The starting design is a 116-residue nanobody (VHH) modeled against a DUF1491 family protein from Alphaproteobacteria.

Target sequence: MVGRKDLSQRGSVTGKKTVGVPIFNLMSRLTTTMLVAGVMAEANQERVTMVLEHRGDNDRGAILVKLENSDGMMRVEARHHDPDKGAVWAAIHQDDWIESHVATGLVEKQMRYDADCWVVAIETSRGTNPFAQYDRDHI

Starting binder: EVKLVESGGGLVQPGGSLRLSCAASGSISSLDFMGWYRQTPGKQRDLVADIDISGITEYGDSVKGRFTISRDNTKNTVYLQMNSLKPEDTAVYYCYGARLYTPEYWGQGTQVTVSS

Co-folded model of the target and the binder:
């Protein structure tokens, strides 16, 4: 069971002062804005078409990725925490590739419940998700 | 794992009413959306109605004003009240449920037939 938000970021950042708090005892974290910007910059340099369709919460917004293949079919993926594997990206639908109108409806449903999520559209010839590659590269 | 079981389908005359129920078992307290789709032979499943855990609803255009979805979170159950039924409402009705950002679960389907 993956919890979406159980965060008291202030407590985590300030509560680590054993302490004798070392100057470098900072929690390293990547805000959602920084993650999205980083992935988009890499995609631009590699000429991957990537469009930010909806900006979510700067710090902790979830990310929905709409992958479009050359046939115009879609996958919609979200980031999850797996206890054994860490961050994993998986489709939010059972079928492998779905039609565009189905993908649009799924995204709108997620946004209705969680307006703080980000939506990024990516054209991919191989079905690869640049966010998943970024996670693998940065552990 | 979540399992969804529908009930309440059947044969009814035009203008009549039916009430569908769908009970979820397993980790139901985490389902953010529950609802109903329907399918006629040779067509894709179409949204009938859904309701999120906060009670916000959505309806397909062809059923607005005639169908009402409701949810009892304490019983992990969603209901579809279908009034003023028309022959065009004849279909297999599937319950579905999903957690936010995860694949949906589907029931086995229940047949609704509206016929004289």
């Amino acid at each position: 069971m993956v919890g979406r938000k159980d965060l008291s970021q202030r407590g985590s950042v300030t509560g680590k002062k054993t302490v004798g708090v070392p100057i470098f005892n900072l929690m390293s974290r990547l805000t959602t804005t920084m993650l999205v910007a980083g992935v988009m910059a890499e995609a631009n340099q590699e000429r991957v078409t990537m469009v930010l369709e909806h900006r979510g919460d700067n710090d902790r917004g979830a990310i929905l990725v709409k992958l479009e293949n050359s046939d115009g079919m879609m996958r919609v993926e979200a980031r999850h925490h797996d206890p054994d594997k860490g961050a994993v990206w998986a489709a939010i639908h059972q079928d492998d590739w779905i039609e565009s109108h189905v993908a649009t409806g799924l995204v709108e449903k997620q946004m209705r419940y969680d307006a703080d999520c980000w939506v990024v559209a990516i054209e991919t010839s191989r079905g690869t998700n640049p966010f998943a590659q970024y996670d693998r590269d940065h552990i | 794992e979540v399992k969804l079981v529908e009930s309440g389908g059947g044969l009814v005359q035009p203008g009549g009413s039916l009430r569908l129920s769908c009970a979820a078992s397993g980790s139901i307290s985490s389902l953010d959306f529950m609802g109903w789709y329907r399918q006629t032979p040779g067509k894709q499943r179409d949204l009938v109605a859904d309701i999120d855990i906060s009670g916000i609803t959505e309806y397909g255009d062809s059923v607005k004003g005639r169908f009402t979805i409701s949810r009892d979170n304490t019983k992990n159950t969603v209901y579809l009240q279908m009034n003023s039924l028309k022959p065009e409402d004849t279909a297999v009705y599937y319950c579905y449920g999903a957690r936010l950002y995860t694949p949906e679960y589907w029931g086995q389907g229940t047949q609704v037939t509206v016929s004289s």

Numbering runs sequentially along each chain, without an antibody scheme. The binder's three CDR loops gather around a target helix carrying K109, Q110, R112 and Y113, while CDR3 also reaches neighboring strands and the target's I92–Q94 loop. All complexes here are computer models, and every outcome is predicted from them rather than measured.

## Mutant 1: D52S

Q: Binder D52, in CDR2, rests against target Y113. Is D52S predicted to be beneficial, detrimental or neutral?

A: Strongly detrimental. The mutant has no reliable placement on the target. Serine may be too small to support Y113, or the loop may need the carboxylate to hold its shape.

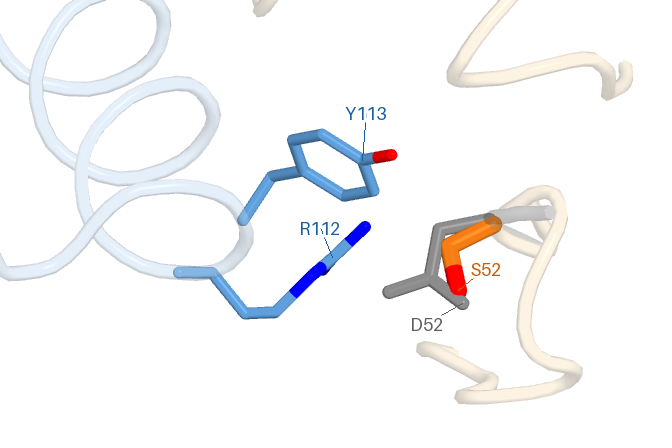
D52S overlaid on the lead's pose near target R112 and Y113, with the old side chain gray, the new one orange and target residues blue. The close-ups each come from a single predicted structure, whose polar contacts are dashed; the description keeps to bonds found in a majority of the models.

## Mutant 2: P103L

Q: Binder P103, in CDR3, lies against target I92 and H93. If you tried P103L, what outcome would you anticipate?

A: A decline in predicted binding. The binding position becomes uncertain. Leucine is also nonpolar, but lacks the ring that restricts proline's backbone and may brace CDR3.

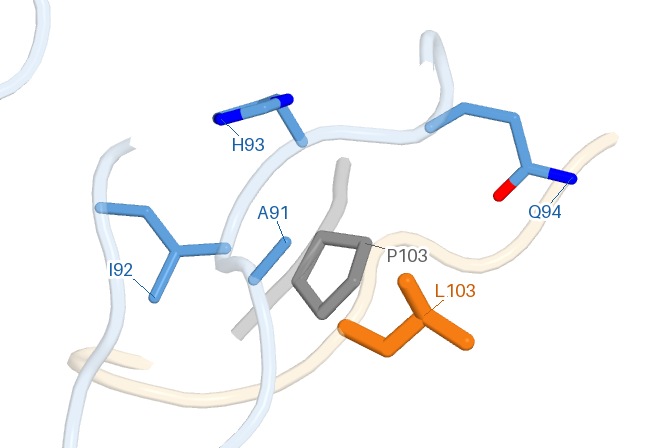
P103L beside target I92, H93 and Q94.

## Mutant 3: Y101R

Q: Binder Y101, in CDR3, nestles among target A62, L64, A78, Q110 and D114. Its side chain hydrogen-bonds to D114, and its backbone to H80 and Q110. Would Y101R hurt how the binder sticks?

A: Yes, it is predicted to hurt badly. No convincing complex forms. Flexible, charged arginine probably suits this partly nonpolar pocket poorly, even with D114 nearby.

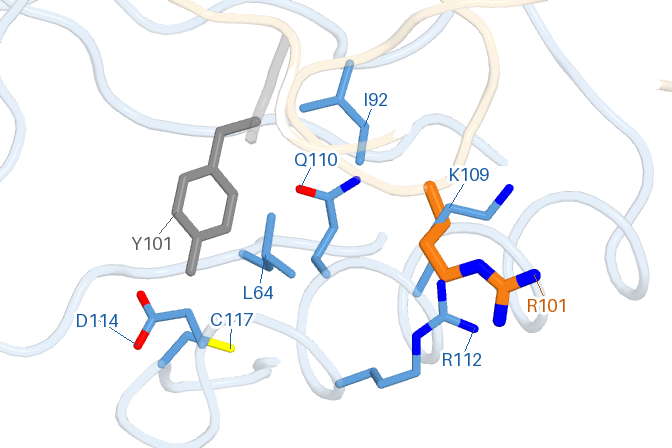
Y101R overlaid on the lead's pose near target L64, Q110 and D114.

## Mutant 4: Y101F

Q: Y101F keeps the binder's ring at that pocket but removes its hydroxyl. What happens to affinity?

A: Predicted affinity falls sharply. The model cannot place the binder with confidence. Since only the hydroxyl differs, its hydrogen bond to target D114 is probably important.

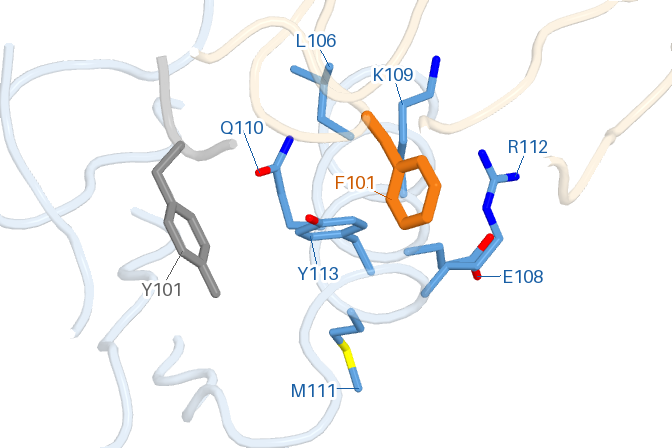
Y101F overlaid on the lead's pose near target K109, Q110 and Y113.

## Mutant 5: F33Y

Q: Binder F33, in CDR1, sits against target K109, Q110 and Y113. Does F33Y compromise binding relative to the current lead?

A: No, it is a predicted improvement and becomes the current lead. Y33 still touches K109 and Y113, and its hydroxyl allows a hydrogen bond to Q110, a likely source of the gain.

Elsewhere, binder Y37 now meets target K109, binder Q44 rests against target H101, and binder D50 hydrogen-bonds to target Y113. Target K109 loses its salt bridge to D50 and its hydrogen bond to binder Y96.

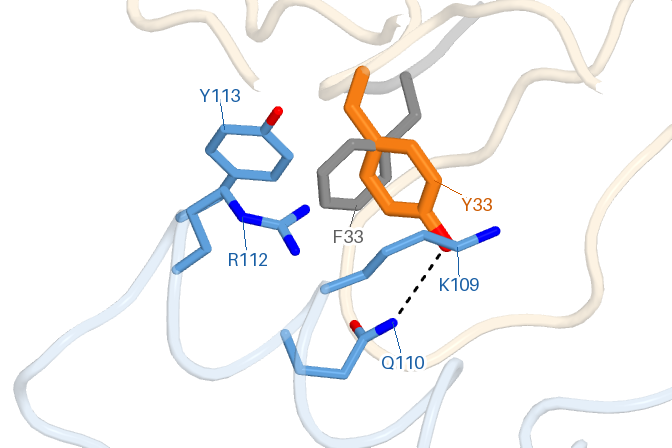
F33Y beside target K109, Q110 and Y113.

## Mutant 6: E104M

Q: In the current lead, CDR3 residue E104 forms a salt bridge with target K109, touches L106 and makes a backbone hydrogen bond to Q94. Would you expect E104M to help the binder engage?

A: No, it is expected to hinder engagement severely. No dependable pose emerges. Methionine could suit L106, but presumably cannot make up for the lost charge pairing with K109.

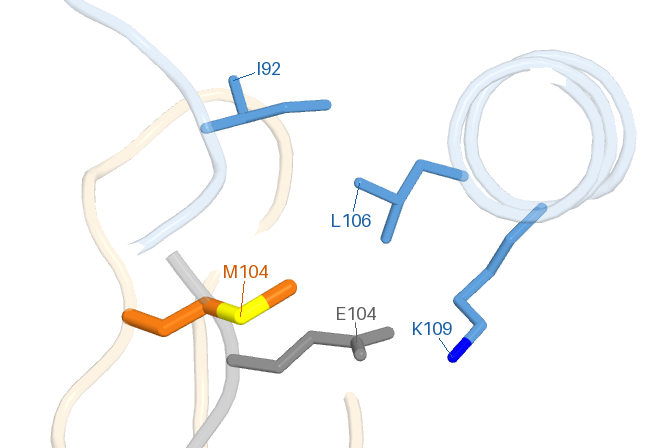
E104M beside target I92, L106 and K109.

## Mutant 7: D52S

Q: With F33Y in place, binder D52 still contacts target Y113. Which label fits D52S here: beneficial, detrimental or neutral?

A: Detrimental, by a wide predicted margin. Placement is again unreliable, suggesting that Y33 cannot compensate for whatever aspartate supplies.

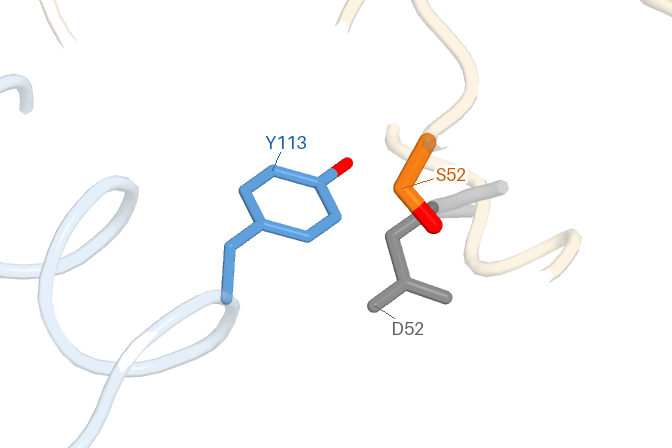
D52S beside target Y113.

## Mutant 8: L100E

Q: Binder L100, in CDR3, leans on target Q110 and Y113. What would you anticipate from L100E?

A: A steep decline in computed binding. The binder's position is unresolved. Leucine offers a nonpolar surface to the Y113 ring, whereas glutamate probably pays a price for shedding water there.

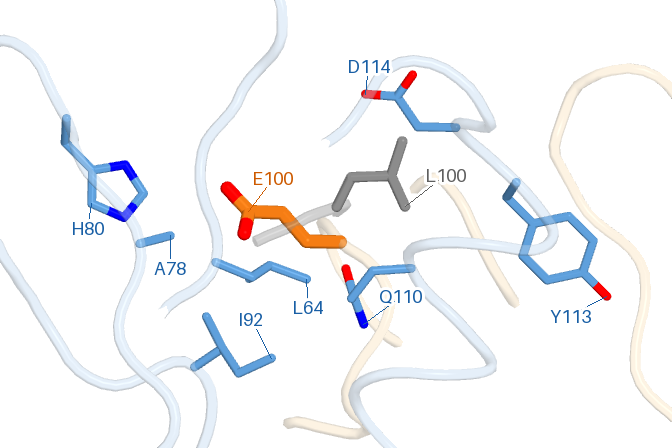
L100E overlaid on the lead's pose near target Q110, Y113 and D114.

## Mutant 9: E58Y

Q: Binder E58, in CDR2, touches target R112, though their initial salt bridge is absent in the current lead. Would E58Y hurt binding?

A: No, it is predicted to help, and it joins F33Y in the current lead. Y58 lies against R112, and binder D50 gains a backbone hydrogen bond to target Y113. An aromatic ring may give arginine's flat, charged group a better surface to rest on.

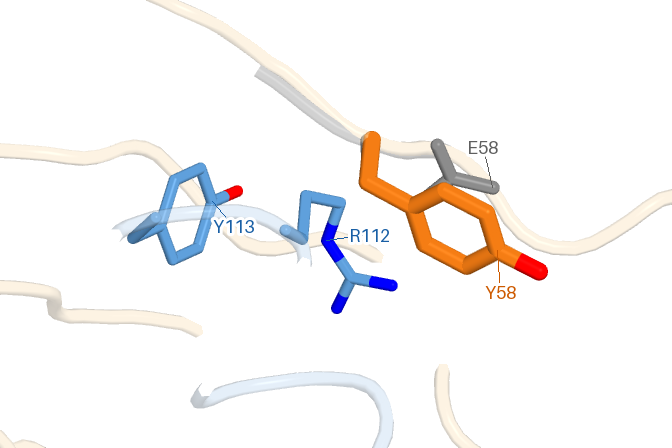
E58Y beside target R112 and Y113.

## Mutant 10: Y101M

Q: Binder Y101 retains its pocket contacts and now also touches target C117. What happens to affinity when Y101M is introduced?

A: Modeled affinity drops a long way. No trustworthy arrangement is found. Methionine is hydrophobic, but the pocket seems to need tyrosine's hydroxyl held toward target D114.

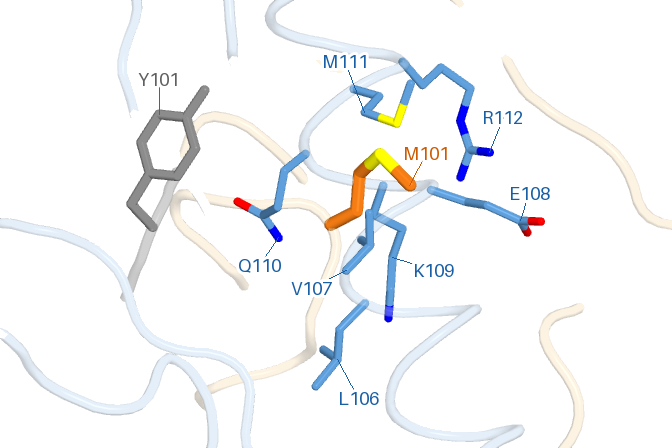
Y101M overlaid on the lead's pose near target L106, K109 and Q110.

## Mutant 11: D52S

Q: Binder D52 remains against target Y113 with both F33Y and E58Y present. Does D52S compromise binding in this setting?

A: Yes, predicted binding suffers greatly. The pose is once more uncertain, so the preference for aspartate appears to survive changes to its neighbors.

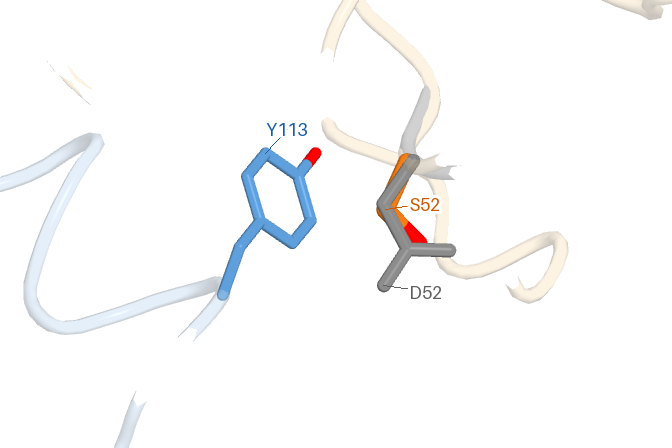
D52S overlaid on the lead's pose near target Y113.

## Mutant 12: T102G

Q: Binder T102, in CDR3, only grazes target H80 and I92. Would you expect T102G to help engagement?

A: No, the prediction is much weaker engagement. G102 brushes the same residues, but binder P103 loses contact with target I92 and H93, and binder D50 loses its backbone hydrogen bond to target Y113. Glycine's flexibility may loosen CDR3, which would explain why a residue with so little contact matters.

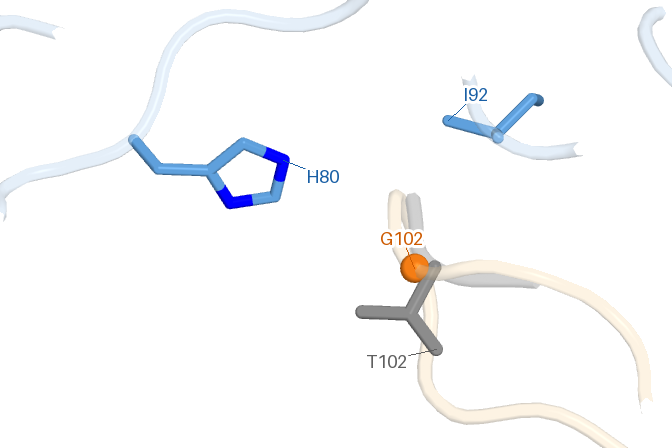
T102G beside target H80 and I92.

## Mutant 13: Y101W

Q: Y101W puts a larger aromatic side chain where the binder meets target A62, L64, A78 and D114. Is it beneficial, detrimental or neutral?

A: Highly detrimental in the prediction. The mutant finds no clear docking position. Tryptophan may be too bulky, and its ring NH is unlikely to reproduce tyrosine's bond to D114.

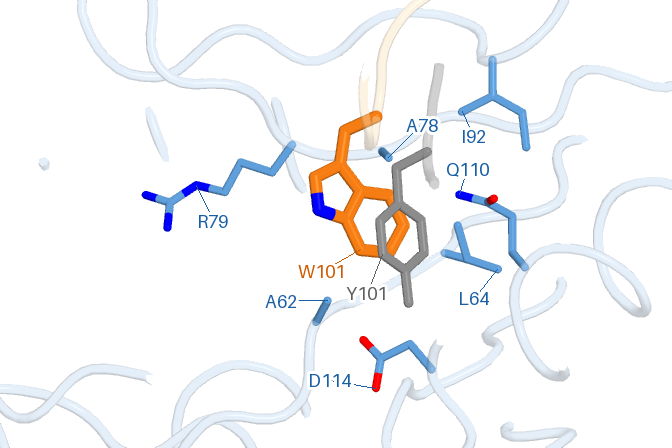
Y101W beside target A62, L64, A78 and D114.

## Mutant 14: D52Q

Q: D52Q replaces the binder's aspartate beside target Y113 with a longer, neutral amide. What outcome would you anticipate?

A: A large predicted decline. The binder adopts a different pose, with Q52 hydrogen-bonding to the backbone of target R79. Taken with serine, this suggests that aspartate's charge or shape supports the original pose, though its one listed contact does not explain why.

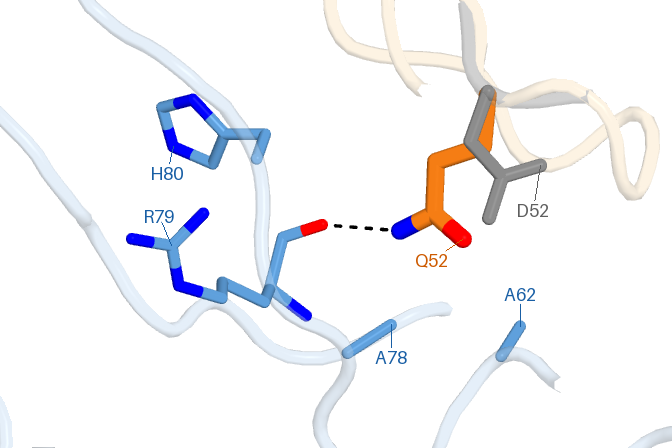
D52Q near target A78, R79 and H80, with the earlier binder overlaid on the mutant's pose.

## Mutant 15: P103R

Q: Binder P103 contacts target I92 and H93 in the current lead. Would P103R hurt how the binder sticks?

A: Yes, it is predicted to hurt. R103 touches H93 and Q94 instead. Binder Y37 loses a hydrogen bond to target K109, and binder Y101 loses its packing against target Q110, so the disturbance seems to spread beyond the mutation.

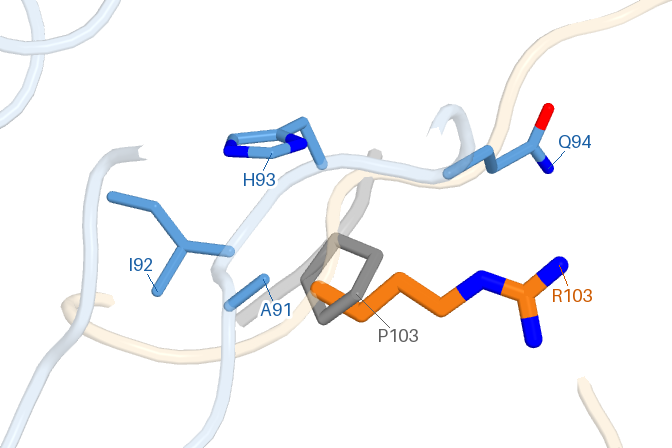
P103R beside target I92, H93 and Q94.

## Mutant 16: P103M

Q: P103M replaces the same proline, next to target I92 and H93, with a flexible nonpolar side chain. What happens to affinity?

A: Computed affinity falls. M103 shifts to H93 and Q94, with the same losses at binder Y37 and Y101, although binder E104 gains a backbone-to-backbone hydrogen bond with target I92. Leucine, arginine and methionine all fall short, which points to proline's rigidity as the useful feature.

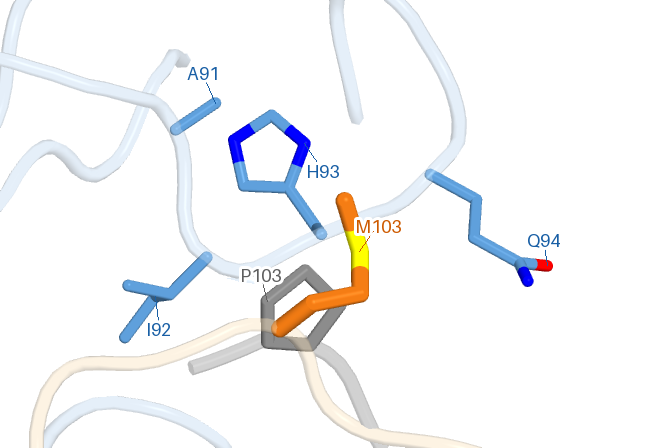
P103M beside target I92, H93 and Q94.

## Mutant 17: Y101V

Q: Binder Y101 reaches target L64, D114 and C117 within its pocket. Does the short, branched side chain of Y101V compromise binding?

A: Yes, modeled binding is heavily compromised. No credible pose results. Valine probably leaves much of the pocket empty, and its side chain cannot hydrogen-bond to D114.

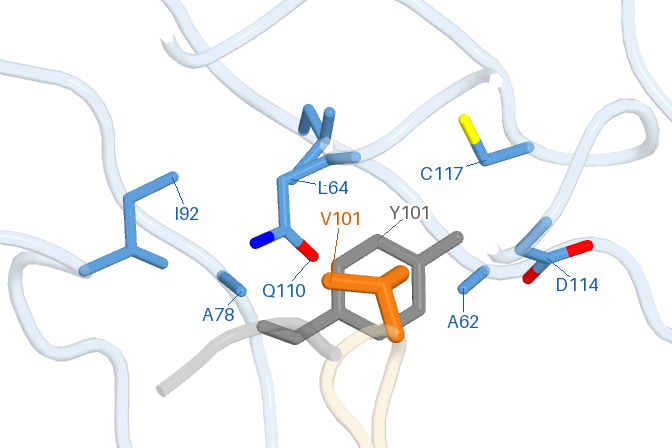
Y101V beside target L64, A78, D114 and C117.

## Mutant 18: I56S

Q: Binder I56, in CDR2, rests on target Y113 in the current lead. Would you expect I56S to help the binder engage?

A: Yes, it is predicted to help, and the mutation is kept. S56 makes only faint contact with Y113, and the other contacts are unchanged, so they do not explain the gain. A small polar residue may relieve crowding or sit more comfortably in water.

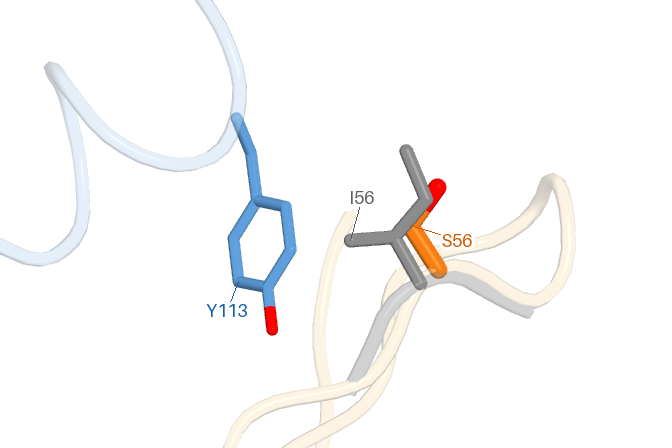
I56S beside target Y113.

## What this target wants

The best design carries F33Y, I56S and E58Y. It is predicted to bind far better than the starting design, and its interface is modeled with confidence.

Final binder: EVKLVESGGGLVQPGGSLRLSCAASGSISSLDYMGWYRQTPGKQRDLVADIDISGSTYYGDSVKGRFTISRDNTKNTVYLQMNSLKPEDTAVYYCYGARLYTPEYWGQGTQVTVSS

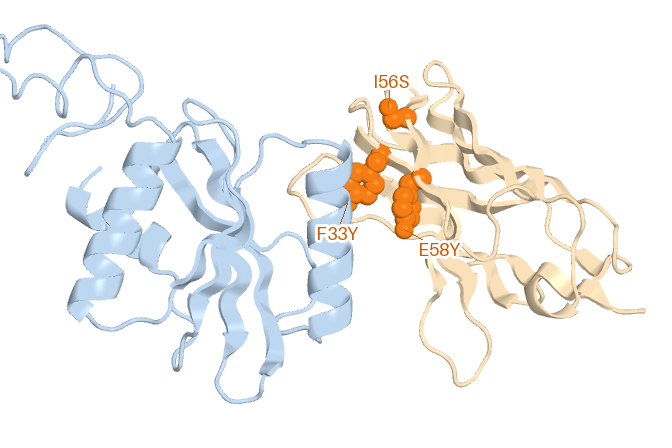
The whole final complex, with the target pale blue, the binder pale orange and the side chains changed by F33Y, I56S and E58Y as orange spheres.

The predictions favor a tyrosine at binder position 101, filling the pocket by target A62, L64 and A78 and hydrogen-bonding to D114. Around it in CDR3, they favor nonpolar L100 against target Q110 and Y113, T102 and P103 as likely supports for the loop, and acidic E104 opposite target K109.

Along the target helix, they favor binder Y33 bonding to Q110, an aromatic ring at binder position 58 against R112, and binder D52 beside Y113, with a small serine preferred to isoleucine at 56. Binder D50, Y37 and Y96 also contact this helix, but their importance is untested.

The models argue against replacing Y101, even with another aromatic residue, and against glutamate at 100, glycine at 102, longer side chains in place of P103, or neutral substitutes for D52 and E104.